Biochemist: An arginine stands out on a target helix, beside strands rich in nonpolar side chains. The target is bacterial 2,3,4,5-tetrahydropyridine-2,6-dicarboxylate N-acetyltransferase: MPLYTLDGLAPSLAEGDCWVAPDATLIGKIVLEAGSSVWFGSVLRGDNEEIRIGPNSNVQDVCVLHTDMGYPLVIGANCTVGHRAMLHGCIIGDNSLIGMGATLLNGAKIGRNCLIGAGALIPEGKEIPDNSLVMGMPGKVVREIDAAAAERMRLTAEGYVRNWKRFRDGLKPI

The starting design is a 72-residue minibinder: SRLERGARAALEALLSMDDENEAFMMVIYLAGKYEVENLEDFEEFGSILVDLLEENGIDEKTVNFYKSFFGV

Backbone model:
């Protein structure tokens, strides 16, 4: 029962090719593209602008995704959103990893192949260039992400695609 | 220091975890937990961690990955 309509608008899920944990909550204007997954206890509240989760991207446990009018939330392909992240009206480029507990505010724009460190804060309107490693509160670019690190990030997202299929097929109530 | 404590925690993760990608994610988590917030902290954390990895016989491929990642 994790999916809700609001004002006649319902989440749109890629047919048979994405996964939502039983206790997640998805409301209204949500799009889950092929290969995407939303994990336990996460809340995606699409009562304002659309929330879109790109192909093969994962939203891990206990995340909060929300938007304000004028600030859609867009996650690109092959992204990982770590446990307990708070994403509010931000845009995240492909193959980016949002560290657990990070906070991204309205209008934040994360480039491709970025690693946002655990617990980092990306302020409203902050733009992070492609291939950036960001740490801290407020977040600062501390280094460039090289190809080896980007590949490990891609493999992490790929692993979550395999893992949600495992949960889809093997998770049983007792 | 906080950076030394964080680097030691990261060493423990690398010694105990089988999946190198999950270990890498844990190292990133630990850097954030121990307040690596700027380039100076990042380089110091990395330098301490690499020294610990070498001291504890971690394989050369893994040590080289972290040397490159932290710029040390």
């Amino acid at each position: 029962m994790p999916l809700y309509t609001l004002d006649g608008l319902a989440p749109s899920l890629a047919e048979g090719d994405c996964w939502v944990a039983p206790d997640a909550t998805l409301i209204g204007k949500i799009v889950l593209e092929a290969g995407s997954s939303v994990w336990f206890g996460s809340v995606l509240r699409g009562d304002n602008e659309e929330i879109r989760i790109g192909p093969n991207s994962n939203v891990q446990d206990v995340c909060v995704l929300h938007t304000d009018m004028g600030y859609p939330l867009v996650i690109g392909a092959n992204c990982t959103v770590g446990h307990r992240a708070m994403l509010h009206g931000c845009i995240i480029g492909d193959n980016s990893l949002i560290g657990m507990g990070a906070t991204l505010l309205n209008g934040a724009k994360i480039g491709r192949n970025c690693l946002i460190g655990a617990g980092a804060l990306i302020p409203e309107g902050k733009e992070i260039p492609d291939n950036s490693l960001v740490m801290g509160m407020p977040g600062k670019v501390v280094r460039e992400i090289d190809a080896a690190a980007a590949e490990r990030m891609r493999l992490t997202a790929e692993g979550y695609v395999r893992n949600w299929k495992r949960f889809r097929d093997g998770l049983k109530p007792i | 220091s906080r950076l030394e404590r964080g680097a030691r925690a990261a060493l423990e993760a690398l010694l105990s975890m089988d999946d190198e990608n999950e270990a890498f994610m844990m190292v990133i988590y630990l850097a954030g937990k121990y307040e690596v917030e700027n380039l100076e902290d990042f380089e110091e954390f990395g330098s301490i961690l690499v020294d610990l990895l070498e001291e504890n016989g971690i394989d050369e491929k893994t040590v080289n990955f972290y040397k490159s990642f932290f710029g040390v």

Structural biologist: That arginine is Arg152. All structures and binding outcomes here are computed, not measured.

Biochemist: What does Phe24→Gly + Glu37→Trp do to the binder?

Structural biologist: Computed binding goes down. Phe24 rests against the target's Leu115 and Arg152, which glycine cannot reach. Trp37 only meets target Gly136, as glutamate does. The start remains the running best, and each mutant builds on that until something beats it.

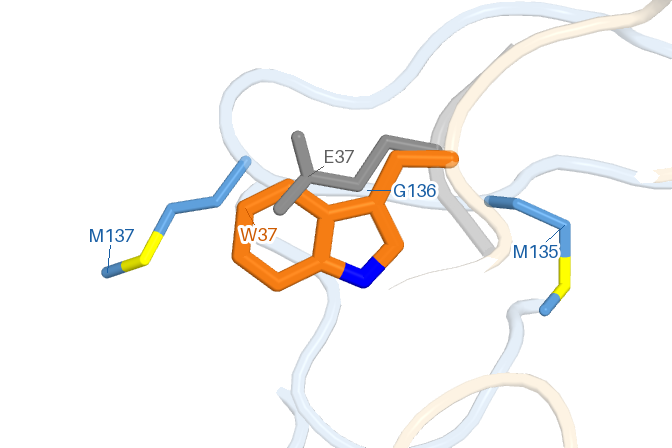
Glu37→Trp by target Met135, Gly136 and Met137, with the old side chain gray, the new orange and target residues blue. Dashes in these pictures mark polar contacts in a single prediction; the discussion ignores those that don't recur across predictions.

Biochemist: And Tyr29→Leu + Phe65→Met?

Structural biologist: A predicted loss. Leu29 keeps target Met100 but loses Ala118, while Met65 keeps target Arg152 but loses Ala148 and Ala149. The rings probably cover these surfaces better.

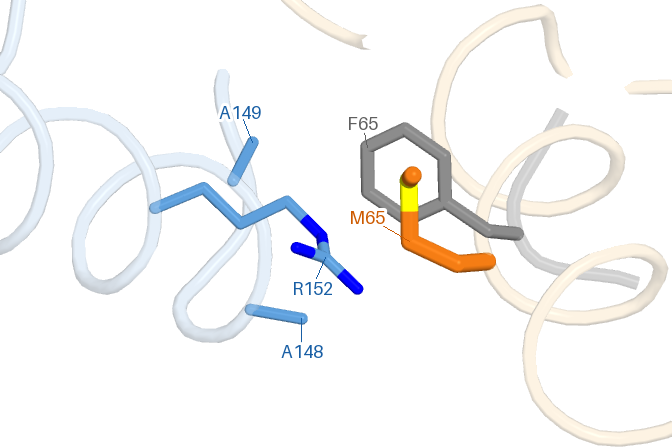
Phe65→Met by target Ala148, Ala149 and Arg152.

Biochemist: What about Phe42→His + Phe70→His?

Structural biologist: A predicted gain, so both carry forward. His42 keeps target Leu133 and Arg143 and trades Val142 for Met135. Position 70 only grazes Arg143 either way. A smaller, polar ring may suit this partly charged patch, though neither mutation is isolated.

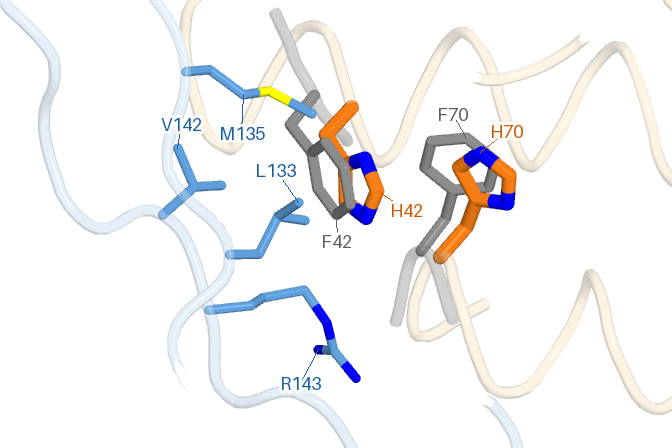
Phe42→His + Phe70→His by target Leu133, Met135, Val142 and Arg143.

Biochemist: How does Tyr29→Phe + Leu39→Phe fare?

Structural biologist: Computed binding drops. Phe29 adds target Ala118 to Met100, and position 39 stays on target Arg143. Binder Glu20 stops leaning on Arg152, but the contacts offer no clear explanation.

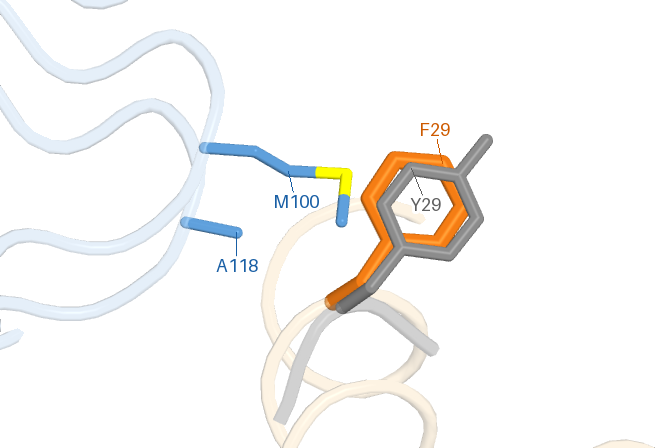
Tyr29→Phe by target Met100 and Ala118.

Biochemist: Glu20→Arg + His42→Asp?

Structural biologist: The predicted loss is large. Asp42 forms a salt bridge with target Arg143 but leaves Leu133. Arg20 keeps a backbone hydrogen bond to target Arg152, yet no longer lies against it. Like-charge repulsion and reduced nonpolar contact may both contribute.

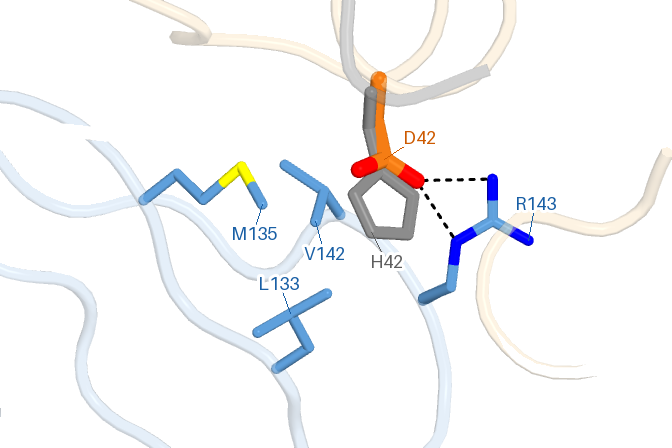
His42→Asp by target Leu133, Met135, Val142 and Arg143.

Biochemist: And Glu20→Arg + Phe65→Leu?

Structural biologist: Computed binding falls sharply. Arg20 hardly reaches target Arg152, and Leu65 retains target Ala148 without Ala149 or Arg152. Both mutations withdraw contact from that arginine, a plausible cost.

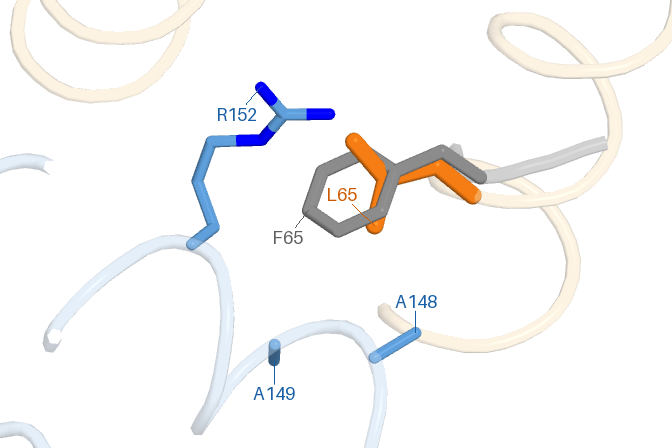
Phe65→Leu by target Ala148, Ala149 and Arg152.

Biochemist: What happens with Asn38→Asp + His42→Phe?

Structural biologist: It gives a predicted loss. Position 38, already marginal, slips away from target Met135, and the restored Phe42 also loses that methionine. This fits a preference for histidine, although the new charge could matter too.

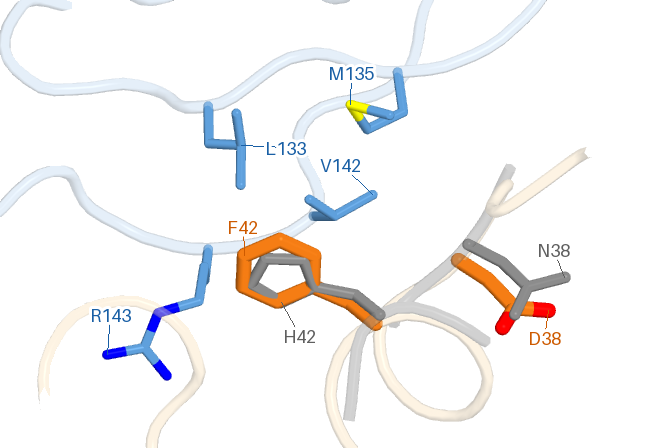
Asn38→Asp + His42→Phe by target Leu133, Met135, Val142 and Arg143.

Biochemist: Met25→Val + Val36→Ser?

Structural biologist: Computed binding goes far down. Met25 spans target Leu97 and Thr156, which the shorter valine only brushes. Ser36 gives up valine's contact with target Met135. Both positions seem to lose useful nonpolar reach.

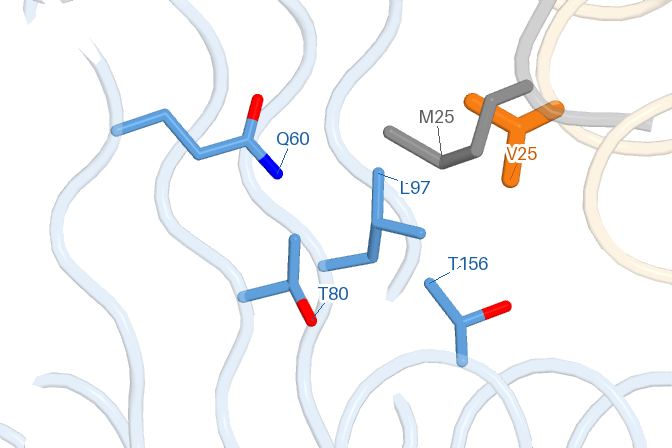
Met25→Val by target Gln60, Thr80, Leu97 and Thr156.

Biochemist: How about Ile28→Lys + Tyr29→Phe?

Structural biologist: A large predicted loss, with no reliable placement of the binder from which to read new contacts. Beforehand, Ile28 sits on target Leu115 and Tyr29 on target Met100. Putting a charge against leucine is a possible cause.

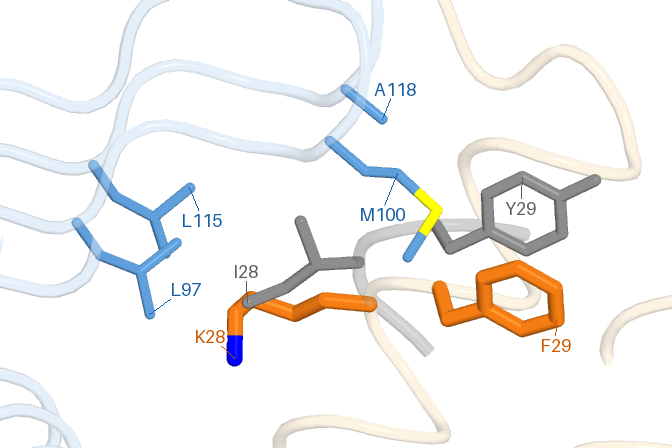
Ile28→Lys + Tyr29→Phe by target Leu97, Met100, Leu115 and Ala118.

Biochemist: And Phe65→Trp + Gly71→Tyr?

Structural biologist: Computed binding drops steeply. Trp65 leaves the target's two alanines and lies on its Glu151, Arg152 and Leu155, suggesting the ring is too big. Tyr71 gains a backbone hydrogen bond to target Arg143, but binder Ser68 loses its hydrogen bond to target Asp146.

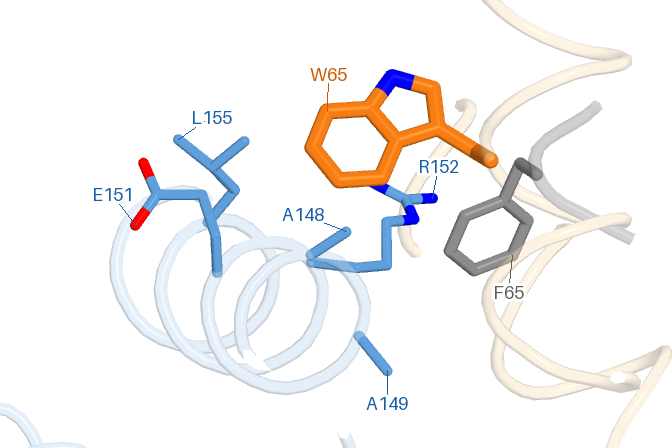
Phe65→Trp by target Ala148, Ala149, Glu151, Arg152 and Leu155.

Biochemist: What of Phe65→Thr + His70→Arg?

Structural biologist: That brings a large predicted loss. Thr65 touches only target Arg152, apparently too small to cover the alanines, and position 70 still just skims target Arg143. Hydrogen bonds from binder Glu20 to Arg152 and binder Ser68 to Asp146 disappear.

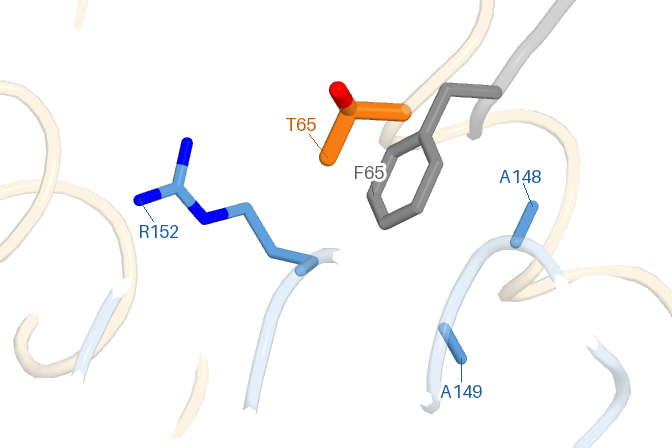
Phe65→Thr by target Ala148, Ala149 and Arg152.

Biochemist: Asn21→Ser + Glu35→Arg?

Structural biologist: Computed binding goes up, making this the running best. Asn21 grazes target Arg152, Leu155 and Thr156, whereas serine settles against Leu155, perhaps because it is smaller. Binder Glu20 loses its backbone hydrogen bond. Position 35 has no lasting target contact either way, though its charge reversal could contribute.

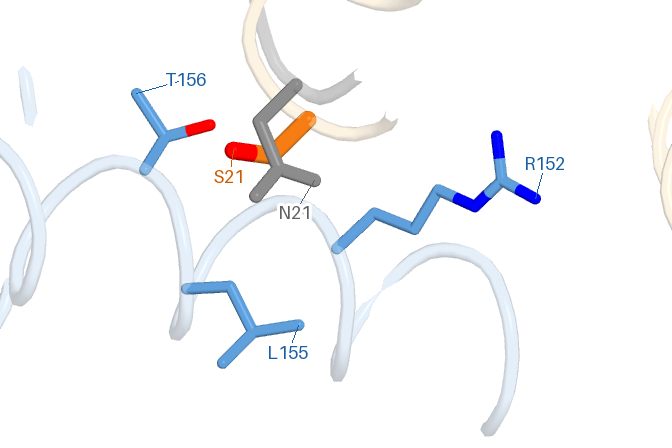
Asn21→Ser by target Arg152, Leu155 and Thr156.

Biochemist: How does Glu20→Leu + Phe65→Tyr compare?

Structural biologist: The predicted loss is large. Glu20 has a salt bridge with target Arg152, which leucine cannot form. Tyr65 keeps phenylalanine's partners, while binder Phe69 loses target Leu133. The missing bridge is a likely cause, but tyrosine's hydroxyl may also cost something.

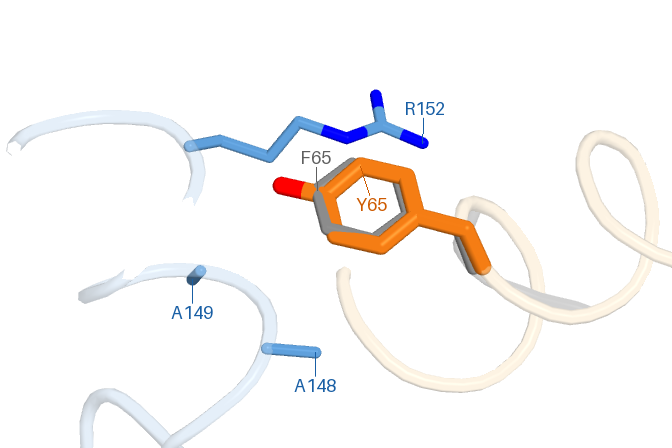
Phe65→Tyr by target Ala148, Ala149 and Arg152.

Biochemist: And Ser21→Asn + His70→Phe?

Structural biologist: Computed binding declines. Asn21 adds target Arg152 and Thr156 to Leu155, and position 70 stays at the fringe of target Arg143. However, binder Leu39, His42 and Phe69 lose target Val142, Arg143 and Leu133 respectively, hinting at poorer seating on the strands.

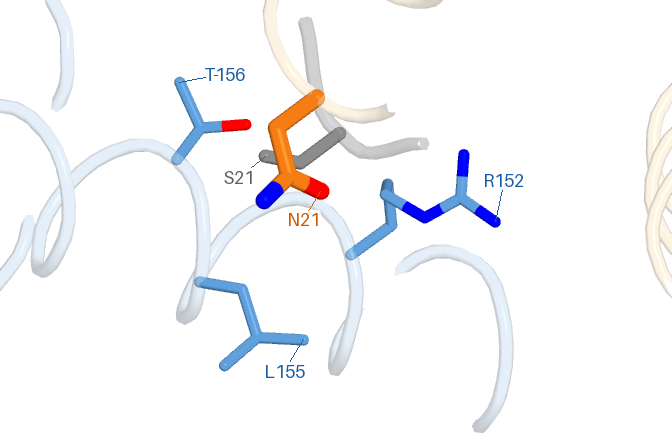
Ser21→Asn by target Arg152, Leu155 and Thr156.

Biochemist: Ser21→Phe + His70→Glu?

Structural biologist: A large predicted loss, and the binder's placement is too uncertain to assign contacts. Phenylalanine may crowd the space serine occupies by target Leu155, but Glu70 could share the blame.

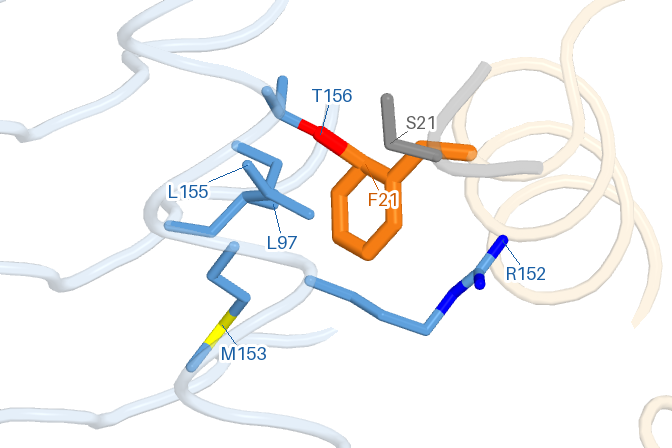
Ser21→Phe by target Leu97, Arg152, Met153, Leu155 and Thr156.

Biochemist: What about Ile28→Phe + Ala31→Leu?

Structural biologist: Computed binding rises, and both are kept. Phe28 retains target Leu115 and adds Leu97, Gly99 and Gly117. Glycines leave backbone exposed, which probably suits a flat ring. Position 31 goes from no stable contact to brushing target Met135, and its share is unresolved.

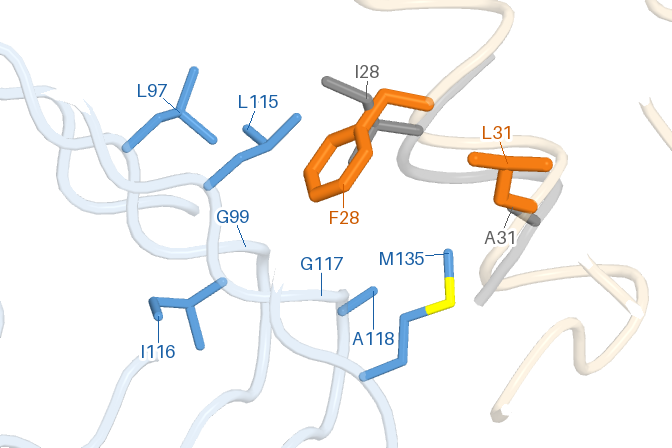
Ile28→Phe + Ala31→Leu by target Leu97, Gly99, Leu115, Gly117 and Met135.

Biochemist: Which design is best overall?

Structural biologist: That one, a large predicted gain over the start, with a confidently modelled interface. It carries Asn21→Ser + Ile28→Phe + Ala31→Leu + Glu35→Arg + Phe42→His + Phe70→His: SRLERGARAALEALLSMDDESEAFMMVFYLLGKYRVENLEDHEEFGSILVDLLEENGIDEKTVNFYKSFHGV

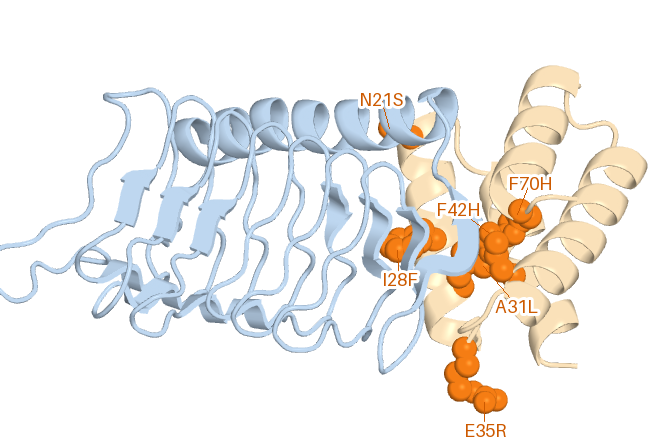
The final complex, with the target pale blue, the binder pale orange and side chains that differ from the start as orange spheres.

Biochemist: So what does this target want from a binder?

Structural biologist: Mutations come in pairs here, so individual preferences are inferences. Along the target helix, the predictions favor acidic Glu20 pairing with target Arg152, a small Ser21 beside it, and the rings of binder Phe24 and Phe65 against that arginine and the nearby alanines.

Across the strands and loops, they favor nonpolar reach from binder Met25 and Val36, aromatic Phe28 over the target's leucines and glycines, Tyr29 on target Met100, and His42 by target Leu133, Met135 and Arg143. Binder Ser68 and Phe69 add backbone hydrogen bonds to Arg143, and Ser68 also bonds to target Asp146.

In the binder, the predictions argue against positive charge at 20 or 28, bulk at 21, aspartate at 42, and trimming 24, 25 or 36. They also favor keeping Phe65, since every mutant replacing it shows a predicted loss.